# Nanobody mutations at the surface of a HIT domain-containing protein

The target is a HIT domain-containing protein from Pseudomonadota.

Target sequence: MASINGFNLHERLAADTLSLGRSRLCELRLMNDSTWPWVILVPMRAGIGEIYQLDEADQQRLLWESSELSRGMMVLFAGDKMNVAALGNMVPQLHLHHIVRFEGDPAWPAPVWGKQAPVAYDDAGLARVREQLAPVVAKLQS

Starting nanobody, numbered sequentially along the chain: QVQLVETGGGLVQPGGSLRLSCTASGFIFSLKFMTWYRQAPGKQRELVAVIDDRGDLSNYTDSVRGRFTISRDNTKNMVYLQMNSLKPEDTAVYYCNVKRGSSWGQGTQVTVSS

In silico complex, binder last:
């Protein structure tokens, strides 16, 4: 169990994602869909479902981590656009999606939800994407 | 209007080095990721290296990783490509641009031949 100060990752997020470690504020989760580079920030604060429930320092830190993650992912995966969203209707725990989009990807120009079944990472693909993301994950720990 | 001017190409023996430069104008350079591309005869233009807008992180196509280094100077609106341990397969015209940029410079020819 990776509980910190009463924070526990929602079971559906844990089931659908793979760990990339932690930033100063967030649990970092890789969505288990290799179709897109897709990383989720989950602030490690108990009982938080909305951004406004974080104190102001944490809101500012979240924005910084989201921005630096986005910058790193865009350069590392050579993306066309970053999609950023918090969609809490099914998983009410606050989690902020970061998805690198490519013109011509299977959902372009629509959001990725509801377009196809996830394509899980195999072991080699997972190792590769973790290696690719390592520099930006390290940057978020400062 | 967007202008991209590549310089620094030439003829070099295998194992040699070259440093390419690109001067960019007509857009806000410090807001853009910059990319080096190359095009060998009869092949499609391919990405070689990309650098983020701050120069903090970079990425490379596998065939050049560890041999080429992209860098930038935002005070001069310049992007560079240091090419070490050159191989004949690196022979191409090299271009700089933003991703999906529609204006291209003339490029700079790199020829690696013994």
């Amino acid at each position: 169990m990776a509980s910190i100060n009463g924070f526990n990752l929602h079971e559906r997020l844990a089931a659908d994602t793979l760990s990339l470690g932690r930033s100063r504020l967030c649990e970092l989760r890789l969505m288990n869909d290799s179709t897109w580079p897709w990383v989720i920030l989950v602030p490690m604060r108990a009982g938080i479902g909305e951004i406004y429930q974080l104190d102001e320092a944490d809101q500012q830190r979240l924005l910084w981590e989201s921005s630096e993650l986005s910058r790193g992912m865009m350069v590392l995966f050579a993306g066309d656009k970053m999609n950023v969203a918090a969609l809490g209707n099914m998983v009410p725990q606050l989690h902020l999606h970061h998805i690198v989009r490519f013109e011509g990807d299977p959902a372009w120009p629509a959001p990725v939800w509801g377009k196809q079944a996830p394509v899980a990472y195999d072991d080699a693909g997972l190792a590769r994407v973790r290696e690719q993301l390592a520099p930006v994950v390290a940057k978020l720990q400062s | 209007q967007v202008q991209l001017v590549e310089t620094g190409g030439g003829l070099v023996q295998p194992g040699g080095s070259l440093r390419l430069s690109c001067t960019a104008s007509g857009f806000i350079f410090s807001l853009k990721f910059m990319t080096w591309y190359r095009q060998a005869p009869g092949k499609q233009r391919e990405l070689v290296a990309v650098i983020d807008d701050r120069g903090d992180l970079s990425n490379y196509t596998d065939s050049v990783r560890g041999r080429f280094t992209i860098s930038r100077d935002n005070t001069k609106n310049m992007v560079y490509l240091q090419m070490n341990s050159l191989k004949p397969e690196d022979t191409a015209v090299y271009y700089c641009n933003v991703k999906r940029g529609s204006s291209w410079g003339q490029g700079t020819q790199v020829t690696v031949s013994s």

Every structure and binding outcome described here is computed, not measured.

## 1. I51L/S58T

Carrying I51L/S58T, the nanobody is predicted to bind more weakly than the starting design, which remains the incumbent. Both CDR2 positions originally only graze the target near V75, and L51 loses even that contact. Elsewhere, binder D56 loses its salt bridge to target K139, so the cost may come indirectly from a shift in the loop.

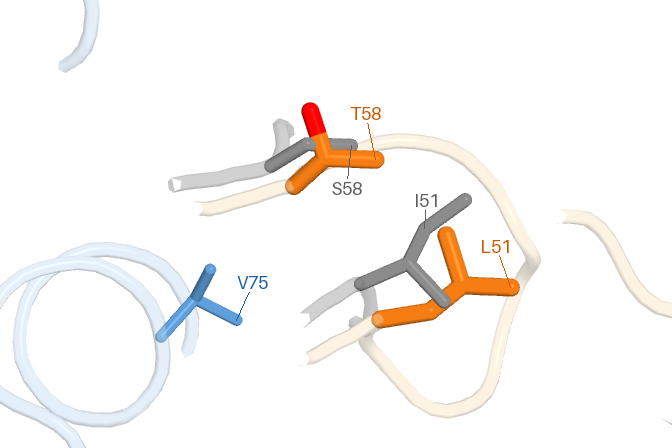
I51L/S58T near target V75, with old side chains in gray, new ones in orange and target residues in blue. These views use one predicted model apiece and draw its polar contacts as dashes; some don't hold up in repeat predictions, and the text doesn't count them.

## 2. D53N/R54E

For D53N/R54E, predicted affinity is essentially unaltered, and the incumbent stays. Binder position 53 exchanges its salt bridge with target R71 for a hydrogen bond. Reversing the charge at binder position 54 creates a bridge to R71 but turns the bridge with target E68 into a like-charge encounter. The gains and losses plausibly cancel.

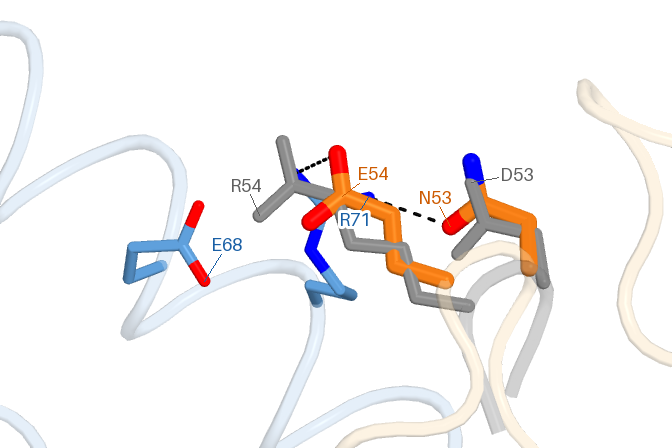
D53N/R54E beside target E68 and R71.

## 3. R54I/D56G

R54I/D56G is expected to leave the nanobody binding less tightly than the incumbent. Binder I54 still rests against target R71, but the salt bridges from binder R54 to target E68 and binder D56 to target K139 are gone. Glycine may also loosen CDR2, although the two mutations cannot be judged separately.

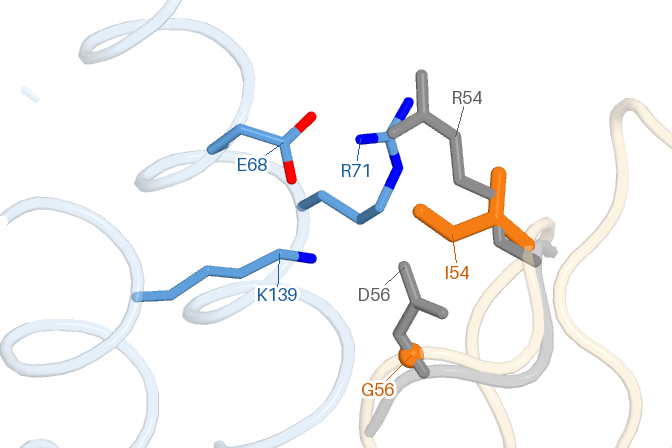
R54I/D56G with target E68, R71 and K139.

## 4. F33L/R54P

The modelled effect of F33L/R54P on binding is strongly unfavorable. In the incumbent, F33 of CDR1 covers R71, M74 and V75 on a target helix, while binder R54 pairs with target E68. The variant cannot be placed reliably, so its contacts are unknown. Leucine may fit the helix poorly, or proline may distort CDR2.

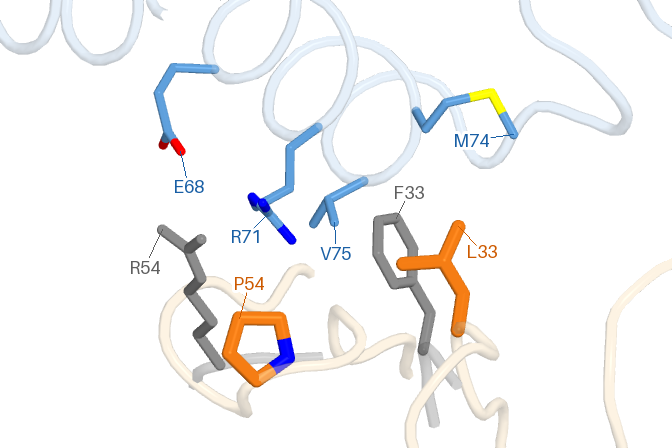
F33L/R54P with target E68, R71, M74 and V75.

## 5. F33M/L57Y

With F33M/L57Y, predicted target engagement improves, and this variant becomes the incumbent. Binder L57 packs only against target V136, whereas Y57 lies across E68, R71, G72, V75, P135 and V136 and hydrogen-bonds to E68. Binder M33 keeps target M74 and V75 but releases R71, and CDR3 gives up some contacts.

A ring spanning two helical segments of the target is the likeliest source of the gain, but the methionine may contribute too.

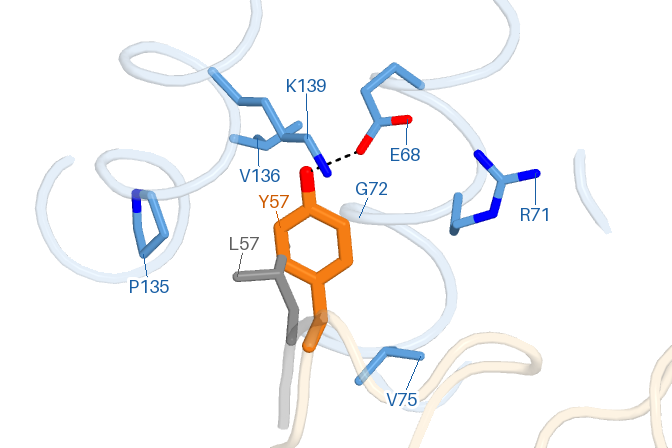
L57Y among target E68, R71, G72, V75, P135, V136 and K139.

## 6. M33I/D52A/N59D

After M33I/D52A/N59D, computed affinity falls far below the incumbent's, and no dependable binding geometry emerges. In the incumbent, binder M33 and D52 both touch target V75, and binder N59 hydrogen-bonds to the backbone of target L76. Isoleucine branches near the backbone, alanine shortens the reach, and aspartate lacks the amide's hydrogen-bond donor. Any of these could matter.

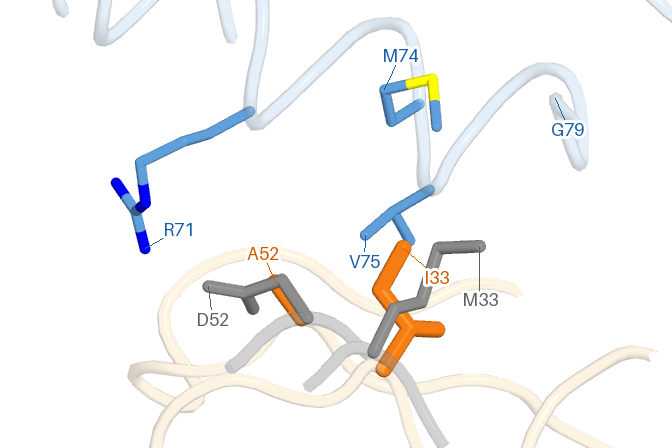
M33I/D52A with target R71, M74, V75 and G79.

## 7. N59S

Carrying N59S, the nanobody is predicted to be a stronger binder and replaces the incumbent. The hydrogen bond from this CDR2 position moves from the backbone of target L76 to that of V75, and serine packs against both residues. The gain belongs to this mutation alone, perhaps because a shorter polar side chain sits more comfortably against the helix.

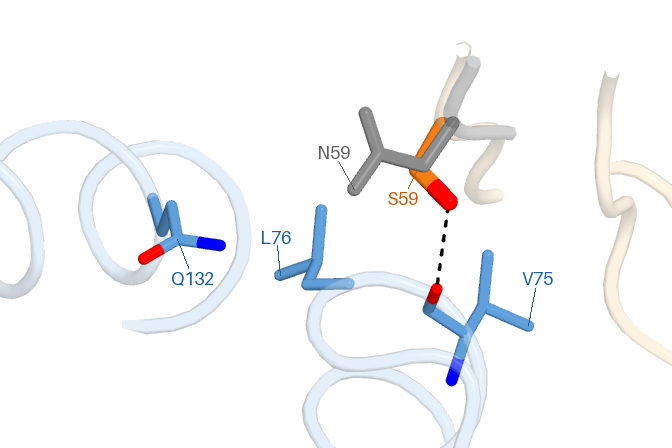
N59S near target V75, L76 and Q132.

## 8. I51F/D52S/Y57G

For I51F/D52S/Y57G, predicted affinity is severely compromised, and the arrangement of the complex is uncertain. Glycine removes the broad contact surface of binder Y57, and serine removes the charge that now pairs binder D52 with target R71. Losing the ring is a plausible main cause, though added bulk at binder position 51 could also disturb the loop.

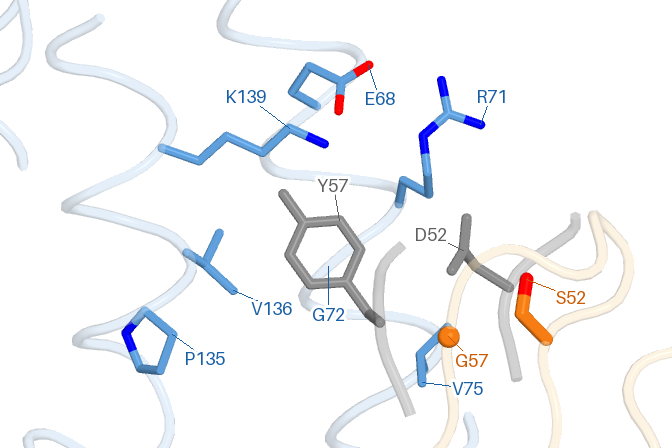
D52S/Y57G with target E68, R71, G72, V75, P135, V136 and K139.

## 9. R54D/R100G

R54D/R100G is expected to leave the nanobody binding far less tightly. Binder D54 replaces a like-charge contact with a salt bridge to target R71, which looks helpful. In CDR3, however, G100 abandons the arginine's salt bridge to target E103 and its packing against D80 and W108. That loss may outweigh the new bridge, although neither mutation is tested alone.

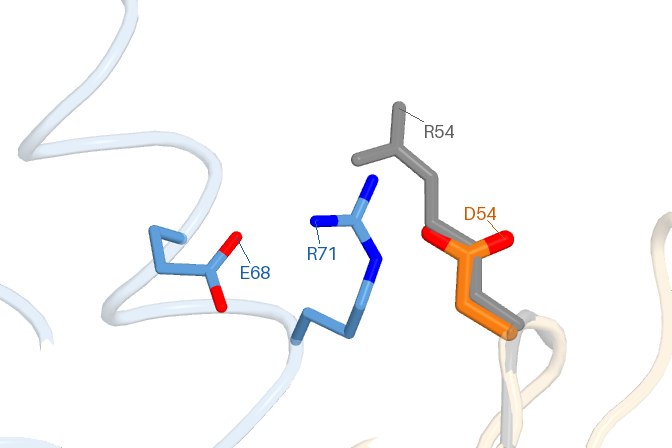
R54D beside target E68 and R71.

## 10. D53N/Y57L/S59N

The modelled effect of D53N/Y57L/S59N on binding is unfavorable. Binder N53 holds target R71 by a hydrogen bond in place of a salt bridge, and binder L57 reaches only target G72 and V75. Binder N59 returns to the backbone of target L76, and binder D56 loses target K139. The decline plausibly reflects several small losses across CDR2.

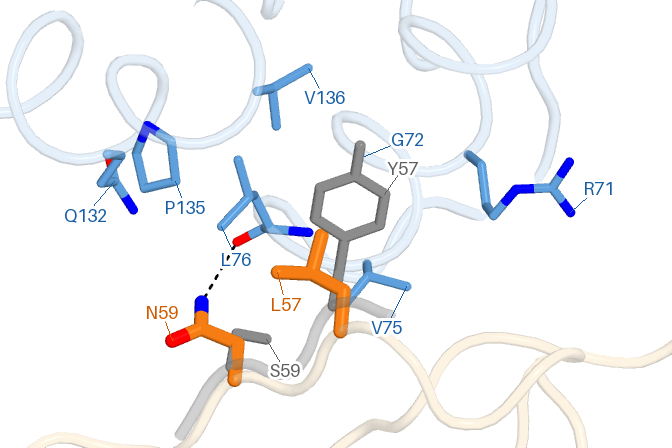
Y57L/S59N with target R71, G72, V75, L76, Q132, P135 and V136.

## 11. M33P/Y57L/S59N

With M33P/Y57L/S59N, predicted engagement is greatly reduced relative to the incumbent, and no trustworthy complex results. The preceding variant shares both reversions yet keeps a defined interface, which casts suspicion on proline. It may bend CDR1 and forfeit the methionine's packing against target M74 and V75.

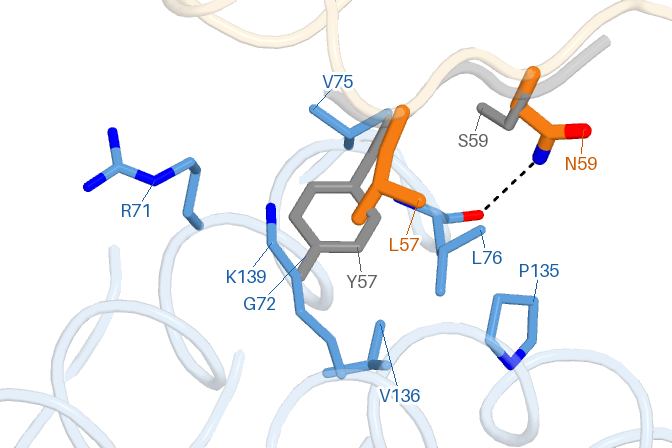
Y57L/S59N with target R71, G72, V75, L76, P135, V136 and K139.

## 12. M33F/R54D/S59N

After M33F/R54D/S59N, computed affinity is sharply reduced, and the nanobody has no reliable placement. Binder F33 and N59 both contact the target helix in the starting design, and binder D54 pairs with target R71 in variant 9. Undoing N59S presumably costs something, but the known contacts do not explain so large a drop.

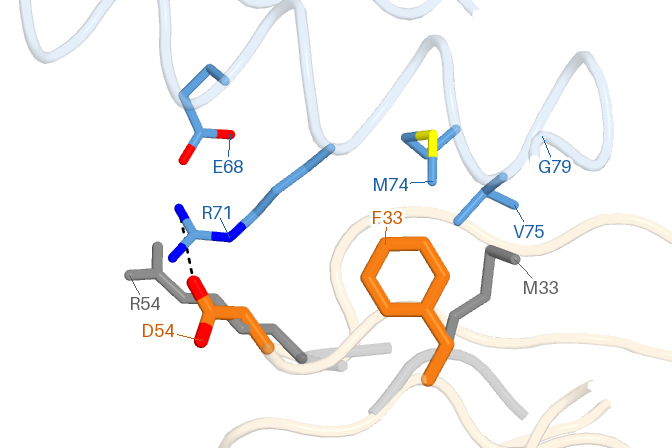
M33F/R54D with target E68, R71, M74, V75 and G79.

## 13. D53W

Carrying D53W, the nanobody is predicted to be a much weaker binder than the incumbent. Tryptophan lies against target R71 but cannot replace the aspartate's salt bridge. Binder D56 switches from target K139 to R71, and binder S59 loses its packing against target V75. Since D53N is tolerated alongside R54E, the penalty may reflect bulk as well as lost charge.

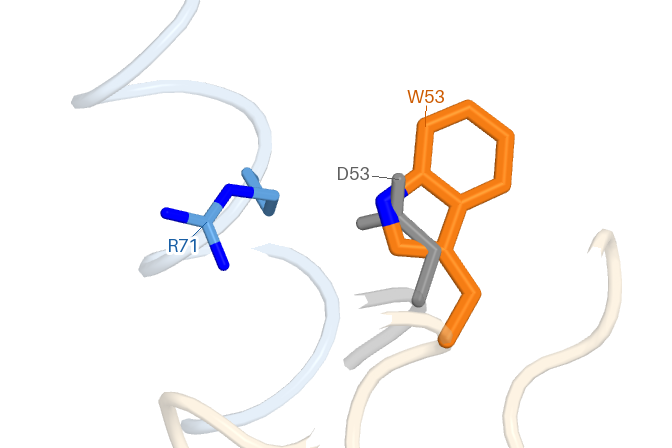
D53W beside target R71.

## 14. D52S/R54Q/S58T

For D52S/R54Q/S58T, predicted affinity is improved, and the variant becomes the incumbent. Binder S52 gives up a salt bridge to target R71 and, like Q54, only brushes that residue, while binder position 58 remains peripheral. Binder D56 now bridges to target R71 while keeping K139.

Removing the positive charge beside R71 may help in this setting, although earlier variants that remove it bring no gain. No single mutation can take the credit.

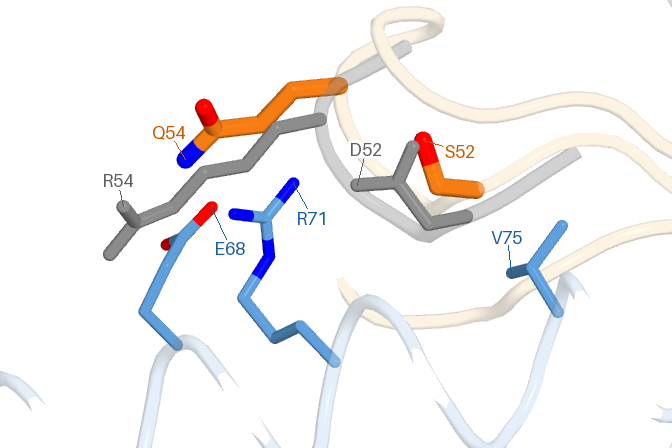
D52S/R54Q with target E68, R71 and V75.

## 15. Y57F

Y57F is expected to leave the nanobody binding less tightly, so tyrosine is retained. Phenylalanine still covers target R71, G72, V75 and V136 and also touches K139, but it loses the hydrogen bond to E68 and the packing against E68 and P135. Only the hydroxyl differs, which suggests that it both supplies a polar contact and positions the ring.

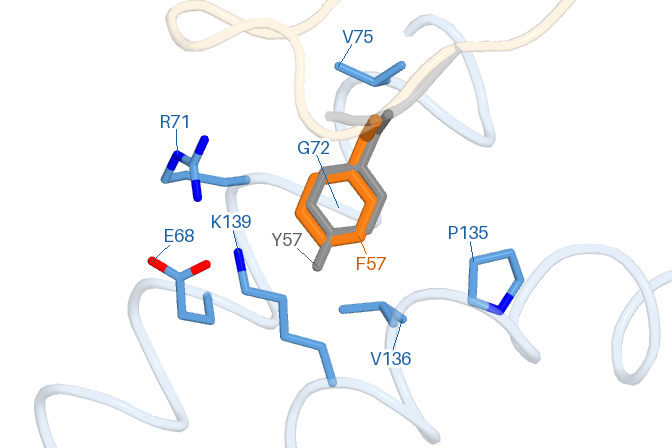
Y57F among target E68, R71, G72, V75, P135, V136 and K139.

## What the target asks of a binder

The best design is variant 14, which carries F33M/D52S/R54Q/L57Y/S58T/N59S relative to the start. It is predicted to bind far better than the starting nanobody, and its interface is modelled with confidence.

Final sequence: QVQLVETGGGLVQPGGSLRLSCTASGFIFSLKMMTWYRQAPGKQRELVAVISDQGDYTSYTDSVRGRFTISRDNTKNMVYLQMNSLKPEDTAVYYCNVKRGSSWGQGTQVTVSS

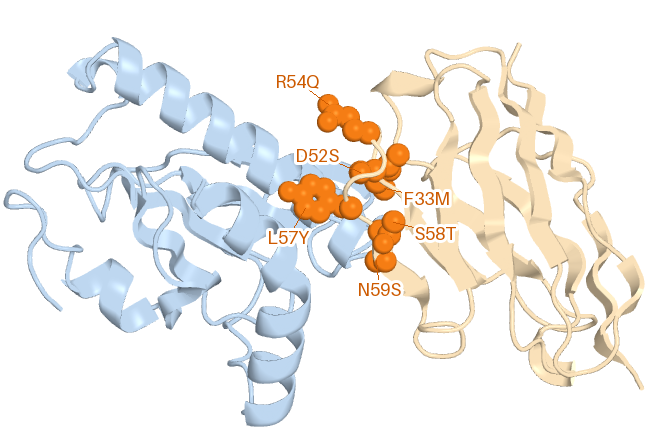
The final complex, with the target in pale blue, the binder in pale orange and side chains that differ from the start as orange spheres.

The predictions favor a binder that surrounds target V75 with close packing. Tyrosine at binder position 57 spans two helical segments and offers its hydroxyl to target E68. A small hydrogen-bonding serine at binder position 59 meets the helix backbone. Both preferences rest on single mutations. Binder M33 and V50 add hydrophobic contact, though their contributions are never isolated.

Around this patch, the predictions favor complementary charges. Acidic binder D53 and D56 engage target R71, with D56 also reaching K139, while basic binder K99 and R100 pair with target D80 and E103. Neutral polar residues at binder positions 52, 54 and 58 are favored as a set.

The predictions disfavor tryptophan at binder position 53 and removal of the hydroxyl from position 57. On the weaker evidence of combined changes, they also argue against proline at binder position 33 or 54, glycine at 56, 57 or 100, and rearrangements that draw binder D56 away from target K139.